# Mutational analysis of a nanobody designed against uridine kinase

Target, uridine kinase from Flavobacteriales (possibly one domain): MEIKTKIIGISGASASGKTSASKKVINSLNQENTLLISQDCYYKNYNHLSFEQRNHQNFDHPDSLDLRLLETHIKSLQTGIAVDQPIYDFSSHLRQNKTNKIFPKKIIIIEGTLIFSQNFLRQLFDMTIYVDLNQKECLERRIIRDFHERGRSKESILDQYQKTVKPMFEKFVLPGKLYADLIIPGIDNDKEITKIIEYLQEI

Starting nanobody, numbered sequentially rather than by an antibody scheme: QVQLVESGGGLVQAEGSLRLSCLVSGDTSNARTLGWYRQAPGKQREFVARIFSFGALDYADSVRGRFTISKDNSKKTLYLQMGSLQPEDTAVYYCRLISTDLYWGQGTQVTVSS

Backbone model:
């Protein structure tokens, strides 16, 4: 019997630990057979807008992402066809002219906050994992990250949180928890990661 | 649309056995994970067992070794074989299907007498 490609979705709030969990899973598997795709590569290319207009887009809304392109790329990889993955520049809010060619693998992990928000993506997953961390901790971690790593003021971070991040989380991200096969904590999750690896290694 | 109908619940004495069935009807082409949950009076609904689309099985610690989940694709039926039943297993048992959408059955009552 041929081994089918397994498509694994890992979602959760911004700063919930979803990326760390995704890396733990992929690093524990045979890397020759695994591929990680980040939702963050698939932000739309608003190259027809000024920088100011791009900078004010609601990046926490599903409309900010080219999720149909992500769907197309996942389906192509499932059928053995390599794809040209976008490279997104977060400082300019534009796609680079260069792309990253990625190749089919037996296990493909898709990670992102909004990947469970759309029916057409949810139908592609063989397993769905929601990384859960309370929103107070997520906000604290986001403040630290955005202040130190991205040069944002605390006032700007909190304003964005109240206006877009929290409402978009409640509307589009949090419901993904209901669609998840597994809910794991964002921290101290080695036991849960071990179980996930065991499920993925069974034929 | 998908419908889930549980059956096989009832009254059983402690240490007894029951087999629950869940008939799955409708469009199951996008079915991913089938499972059983239970809700005791005054408690939250809790996970019991599941089968992932690729065949792996998962059990709650409280039932591991006593319960067995299985399915028969030709009959479109999910089963839960419950053995060594105890009074704390008393609950309404629900079948759940995760697909593109989420589906729950109406539940079947299991009562374990001492």
């Amino acid at each position: 019997m041929e081994i089918k490609t397994k498509i694994i979705g890992i979602s959760g709030a911004s700063a919930s630990g979803k990326t760390s969990a995704s890396k733990k899973v992929i690093n524990s598997l045979n890397q020759e057979n695994t591929l990680l795709i980040s939702q963050d590569c698939y932000y739309k290319n608003y190259n027809h807008l000024s920088f100011e207009q791009r900078n004010h887009q609601n990046f926490d809304h599903p409309d900010s992402l080219d999720l149909r392109l992500l769907e197309t790329h996942i389906k192509s990889l499932q059928t053995g066809i390599a794809v040209d993955q976008p490279i997104y520049d977060f400082s300019s809010h534009l796609r680079q002219n260069k792309t990253n060619k990625i190749f089919p693998k037996k296990i493909i992990i898709i990670e992102g906050t909004l990947i469970f928000s759309q029916n057409f993506l949810r139908q592609l997953f063989d397993m769905t994992i929601y990384v859960d961390l309370n929103q107070k901790e997520c906000l604290e971690r986001r403040i630290i990250r955005d202040f130190h790593e991205r040069g944002r003021s605390k006032e700007s971070i909190l304003d964005q949180y109240q206006k877009t991040v929290k409402p978009m989380f409640e509307k589009f991200v949090l419901p993904g928890k209901l669609y998840a096969d597994l809910i794991i904590p964002g921290i101290d999750n080695d036991k849960e990661i071990t179980k996930i690896i065991e499920y993925l290694q069974e034929i | 649309q998908v419908q889930l109908v549980e059956s096989g619940g009832g009254l059983v004495q402690a240490e007894g056995s029951l087999r629950l069935s869940c008939l799955v009807s409708g469009d199951t082409s996008n079915a991913r994970t089938l499972g059983w949950y239970r809700q005791a009076p005054g408690k939250q609904r809790e996970f019991v067992a599941r089968i992932f689309s690729f065949g792996a099985l998962d059990y709650a610690d409280s039932v591991r070794g006593r319960f067995t989940i299985s399915k028969d694709n030709s009959k479109k039926t999910l089963y839960l074989q419950m053995g060594s039943l105890q009074p704390e297993d008393t609950a309404v048992y629900y079948c759940r299907l995760i697909s593109t959408d989420l589906y729950w059955g109406q539940g079947t009552q299991v009562t374990v007498s001492s």

All structures were modelled, and every statement about binding is a prediction drawn from them, not a measurement.

Step 1. N30S/T33I/F54K produced a large predicted loss, and the starting design remained the parent sequence. In CDR1, N30 had grazed target Q123 and T33 had hydrogen-bonded to target D181, while F54 in CDR2 had rested against target K6, D126, M127 and Y199. The variant could not be placed reliably. Isoleucine lacks threonine's hydroxyl, and lysine would bring positive charge near target K6, so either may have contributed.

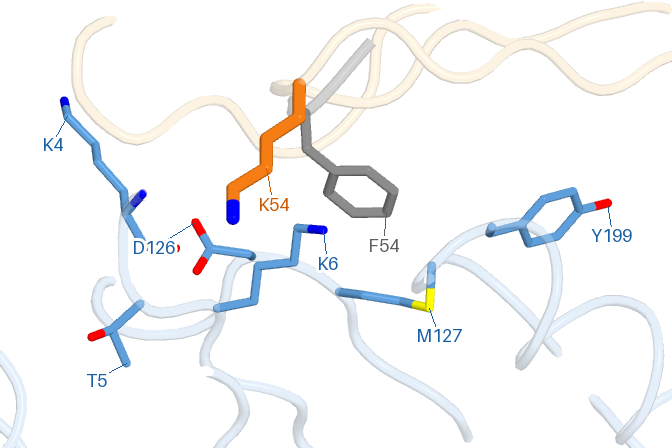
F54K overlaid on the parent pose near target K6, D126, M127 and Y199, with the old side chain gray, the new one orange and target residues blue. Here and below, any dashes link polar atoms that lie close in one sampled model; only those that persist from model to model count as bonds in the text.

Step 2. With R32L/L57V/D101N, predicted binding was much weaker, and the variant was discarded. R32 in CDR1 had formed a salt bridge with target D181 and hydrogen bonds to T128 and the Y179 backbone, none of which a leucine side chain can supply. Binder L57 and D101 had been peripheral. No trustworthy pose emerged, but removing the arginine seemed the likeliest cause.

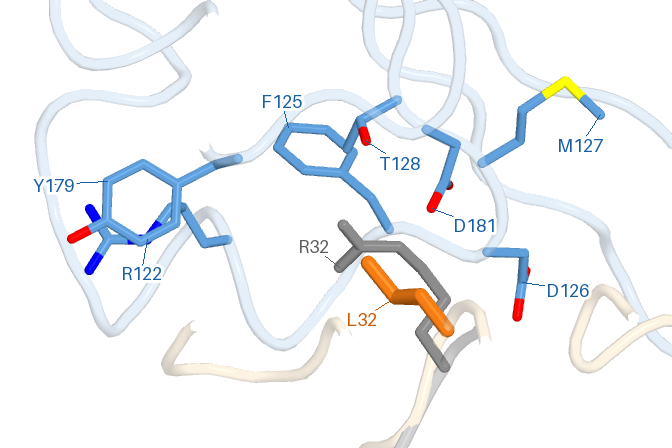
R32L overlaid on the parent pose near target D126, T128, Y179 and D181.

Step 3. S53N/A56V/L102V gave a predicted gain and became the parent sequence. In CDR2, N53 hydrogen-bonded to target D126, whose backbone serine had bound, and V56 extended alanine's packing on target Y199 to neighbouring E202. In CDR3, V102 kept target Y179 but gave up L178. Fuller coverage of the target's Y199 helix may have helped, although the mutations were not separated.

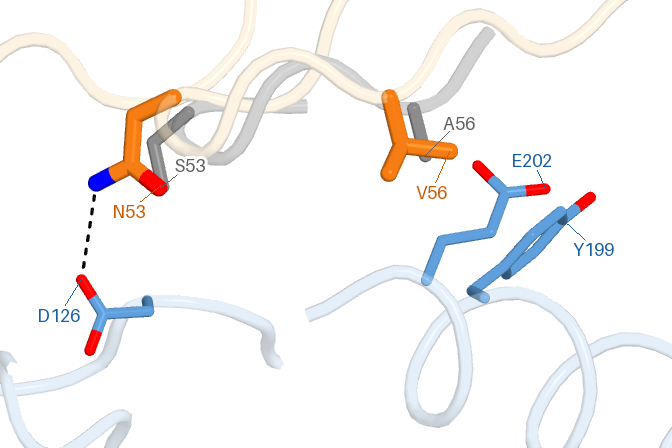
A56V and S53N with target D126, Y199 and E202.

Step 4. I98A/S99T brought a large predicted gain and was carried forward. In CDR3, I98 had pressed against target D181, which alanine only brushed, and neither residue at 99 made a lasting target contact. Binder R32 gained packing on target F125 and D181, and binder T100 on target Q123. Removing hydrophobic bulk beside the aspartate may have let these neighbours settle closer.

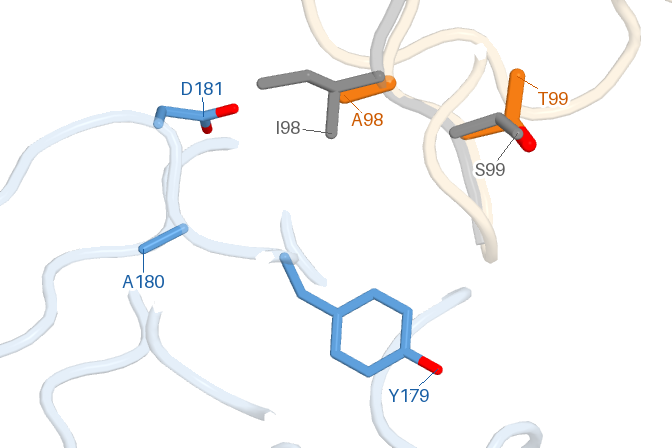
I98A and S99T with target Y179, A180 and D181.

Step 5. Predicted binding was stronger with T33S/Y59F/T100G, which became the parent sequence. S33 retained the hydrogen bond to target D181, and the backbone of F59 in CDR2 formed one to target K195, which tyrosine had scarcely reached. G100 shed threonine's packing on target N119 and Q123 but kept its backbone bond to R122. Binder D101 gained a hydrogen bond to target N119, perhaps because glycine let CDR3 adjust.

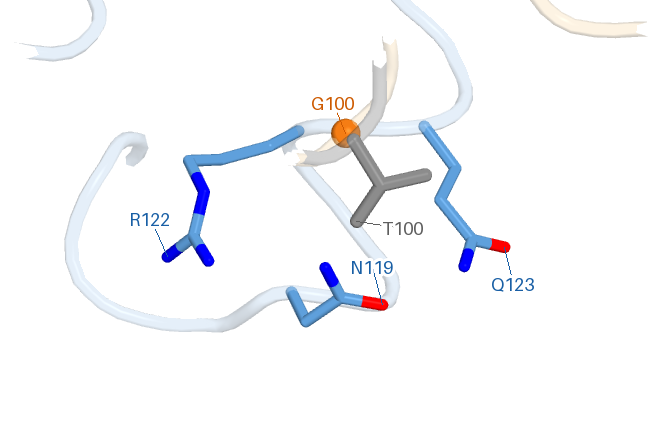
T100G with target N119, R122 and Q123.

Step 6. A large predicted loss followed V56I/D58Y/R96G, and the parent sequence was kept. In CDR2, I56 lost target E202, and Y58 replaced a salt bridge to target K195 and a hydrogen bond to Y199 with packing on L182 and K195. In CDR3, G96 lost arginine's salt bridge to target D181 and its bonds to the L178 and A180 backbones. New salt bridges from binder R50 and D61 apparently did not compensate.

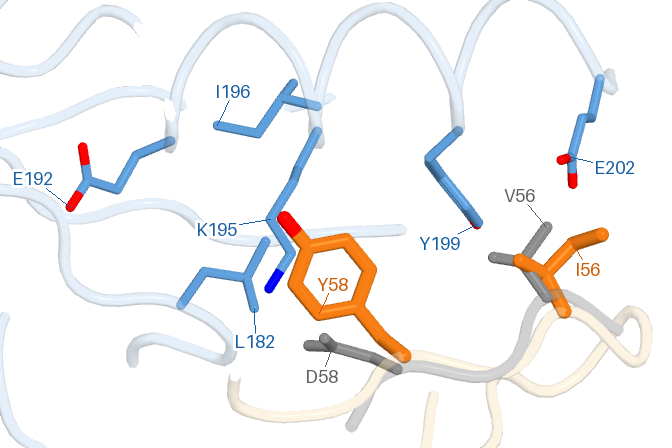
D58Y and V56I with target L182, K195, Y199 and E202.

Step 7. R32K/F54M/D101W made predicted binding weaker and was set aside. K32 paired with target D126 instead of D181 and lost the bonds to T128 and Y179, suggesting that charge alone could not replace arginine's branched hydrogen-bonding group. M54 still lay against target K6 and I203. W101 packed on target N119 and Y179 but forfeited aspartate's bond to N119 and salt bridge with R122.

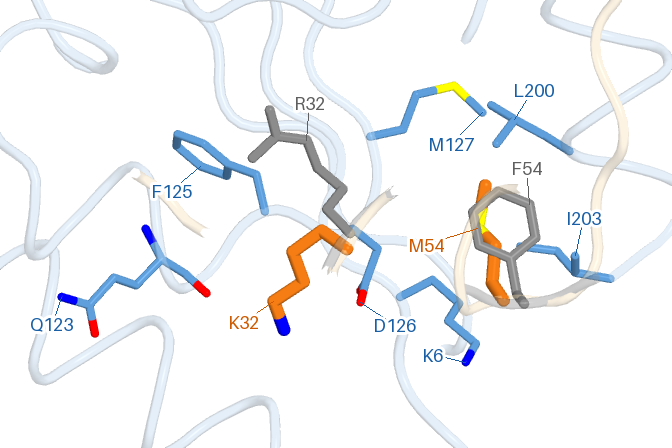
R32K and F54M with target K6, Q123, F125, D126, M127 and I203.

Step 8. For F52M/D101F, predicted binding was far weaker, so neither mutation was retained. F52 in CDR2 had covered target M127 and D181, whereas methionine touched M127 and Y199. F101 merely lay against target N119. As with tryptophan, an aromatic ring here seemed a poor substitute for a carboxylate facing target R122.

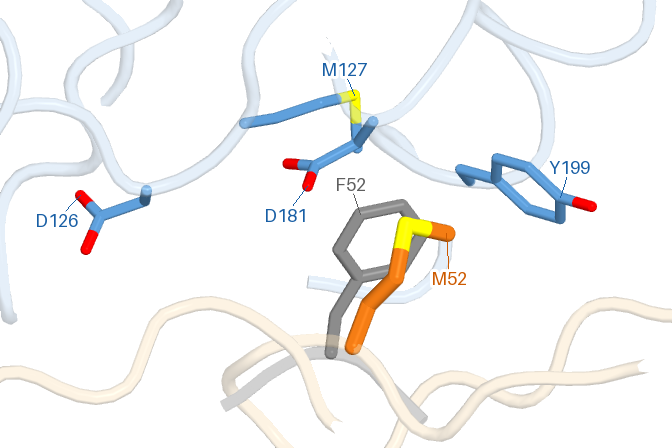
F52M with target M127, D181 and Y199.

Step 9. F59Y/G100P/V102L caused a large predicted loss and was dropped. Y59 lost the backbone bond to target K195. P100 added packing on target R122 and Q123, and L102 regained target L178, but binder S33 lost its bond to target D181 and binder R32 its packing on target M127 and D181. A stiffer, bulkier CDR3 may have displaced CDR1.

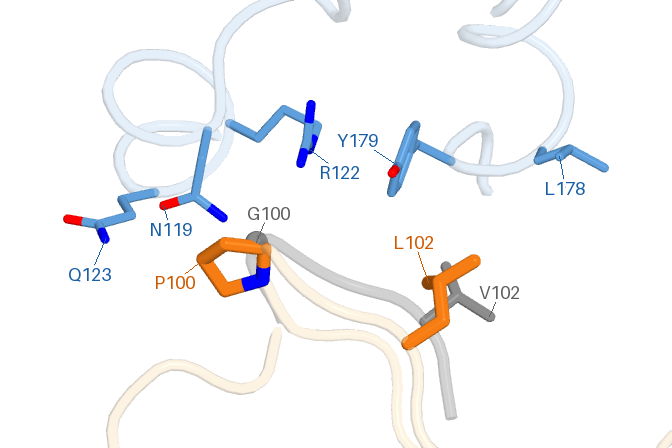
G100P and V102L with target R122, Q123, L178 and Y179.

Step 10. Predicted binding was much weaker with R32S/V56R/L57M, leaving the parent sequence unchanged. S32 hydrogen-bonded to target D181 but lost the salt bridge and the bonds to T128 and Y179. R56 added a salt bridge with target E202, and M57, like leucine, hardly reached the target. The new ion pair probably could not repay the loss of the binder's R32 network.

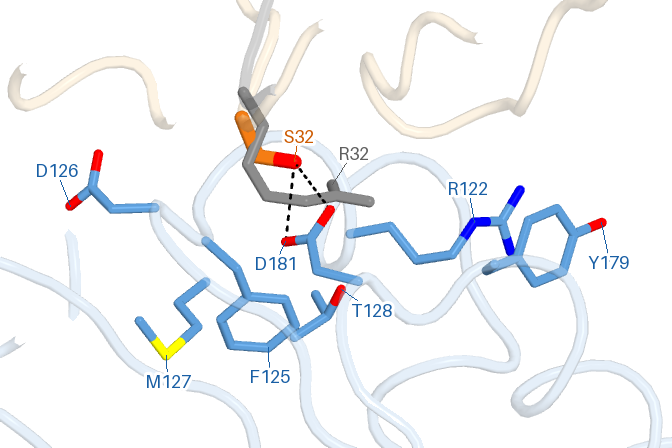
R32S with target D126, T128, Y179 and D181.

Step 11. F54Y/A98F resulted in a large predicted loss and was not kept. F54 had been seated against target K6, D126 and I203, while A98 had only skimmed target D181. The variant's pose was uncertain. Crowding beside D181 would fit the earlier gain with alanine at 98, although the added hydroxyl at 54 could also have interfered.

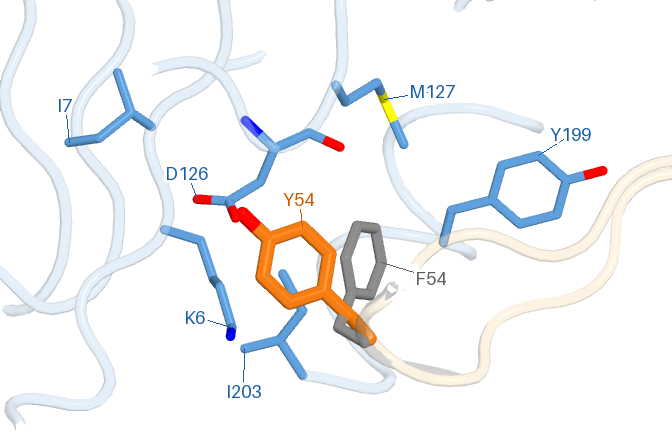
F54Y overlaid on the parent pose near target K6, D126, M127 and I203.

Step 12. F52L/F54D/D58N left predicted binding far weaker and was rejected. No dependable pose was obtained. The mutations removed the CDR2 rings lying on target M127 and I203, neutralised the partner of target K195, and introduced a carboxylate near target D126. Poorer packing and charge matching were both plausible causes.

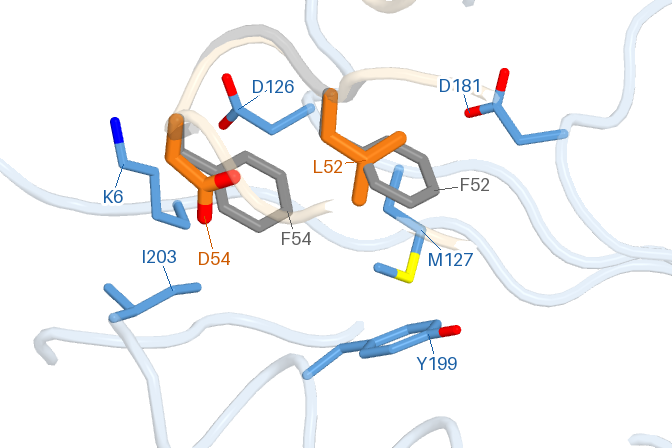
F54D and F52L overlaid on the parent pose near target K6, D126, M127 and I203.

Step 13. R96K/G100S/V102I gave a predicted loss, and the parent sequence stood. K96 only grazed target A180, losing arginine's salt bridge to D181 and its bonds to the target backbone. S100 gained a hydrogen bond to target N119 as binder D101 lost its own, and I102 stayed on target Y179. As at binder position 32, lysine appeared unable to stand in for arginine.

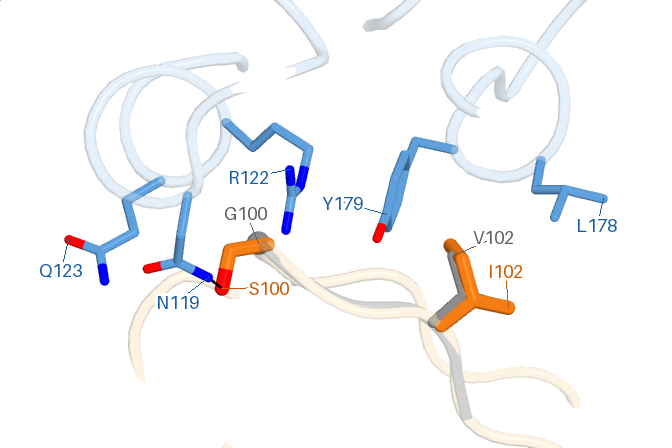
G100S and V102I with target N119, R122, Q123 and Y179.

Step 14. A large predicted loss accompanied F52Y/V56I/V102P, which was discarded. Y52 and P102 kept their predecessors' target partners, while I56 again lost target E202. Binder R32 lost packing on target F125 and M127, and binder N53 its bond to target D126. These shifts suggested poorer seating but did not clearly explain so large a loss.

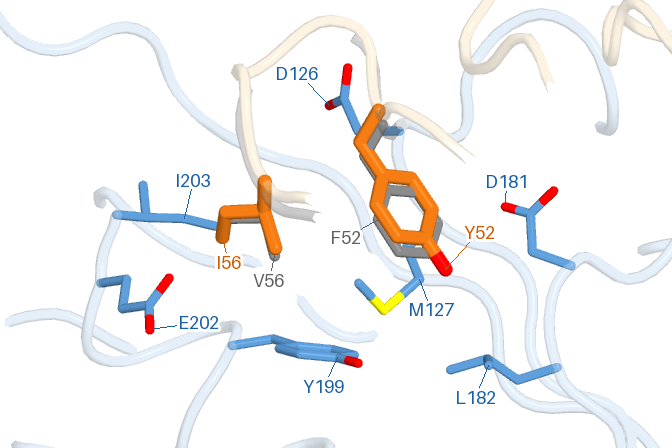
F52Y and V56I with target M127, D181, Y199 and E202.

Step 15. With R50Y/F52W/F54Y, predicted binding was much weaker, and the parent sequence was retained. In CDR2, Y50 still packed on target D181 but lost arginine's bond to its backbone. W52 additionally reached target L182, whereas Y54 kept K6 but lost D126 and I203. Binder R32 also lost packing, so the added ring bulk may have pushed the surfaces apart.

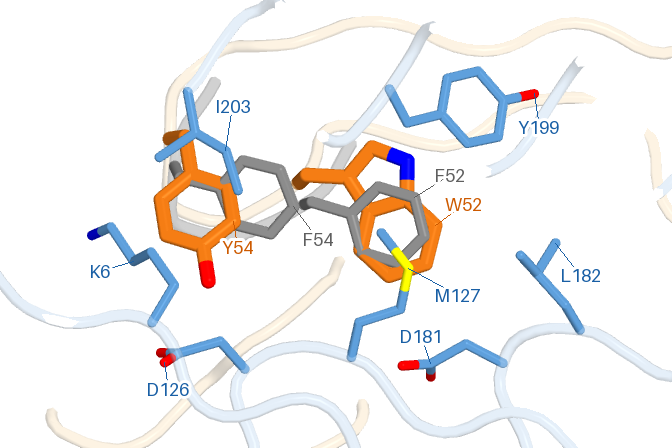
F52W and F54Y with target K6, M127, D181 and L182.

Step 16. D58F/F59I led to a predicted loss and was not adopted. F58 packed on target M127, L182 and Y199 but gave up the salt bridge with K195 and the hydrogen bond to Y199. I59 lost the backbone bond to target K195. As in step 6, aromatic packing at binder position 58 apparently did not replace the polar contacts.

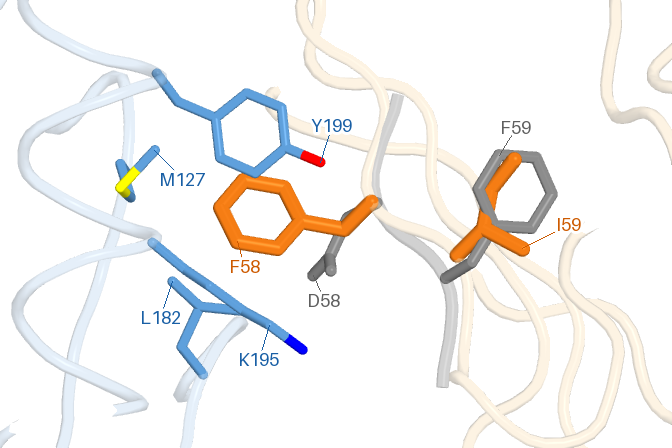
D58F and F59I with target M127, L182, K195 and Y199.

The best design was the step 5 variant, carrying T33S/S53N/A56V/Y59F/I98A/S99T/T100G/L102V. It had a confidently modelled interface and much stronger predicted binding than the starting design.

Final nanobody: QVQLVESGGGLVQAEGSLRLSCLVSGDTSNARSLGWYRQAPGKQREFVARIFNFGVLDFADSVRGRFTISKDNSKKTLYLQMGSLQPEDTAVYYCRLATGDVYWGQGTQVTVSS

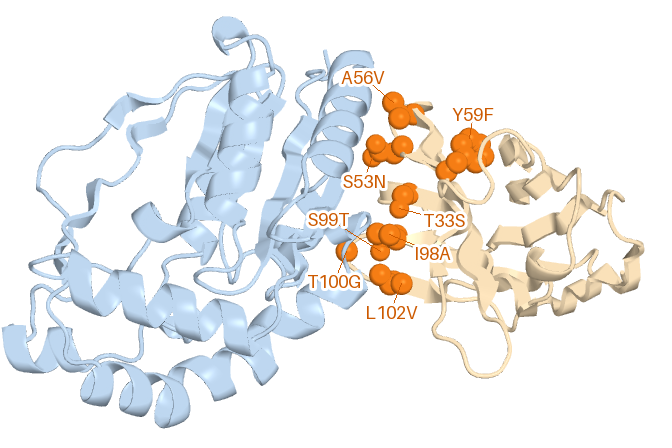
The final complex, with the target pale blue, the nanobody pale orange and side chains that differ from the start as orange spheres.

Because mutations were always combined, preferences at individual positions remained inferences. The predictions favored surrounding the target's D181 loop with hydrogen-bond donors: arginines at binder positions 32, 50 and 96, and a small hydroxyl at 33. They favored phenylalanines at binder 52 and 54 over target M127, K6 and I203, valine at 56 against the target's Y199 helix, and aspartates at 58 and 101 facing target K195 and R122. In CDR3, they favored compact residues, namely A98, G100 and V102. Changes to avoid, on these predictions, were replacing those arginines (even with lysine at 32 or 96), trading the aspartates for aromatic packing, altering either phenylalanine, and adding bulk at binder 98 or 100.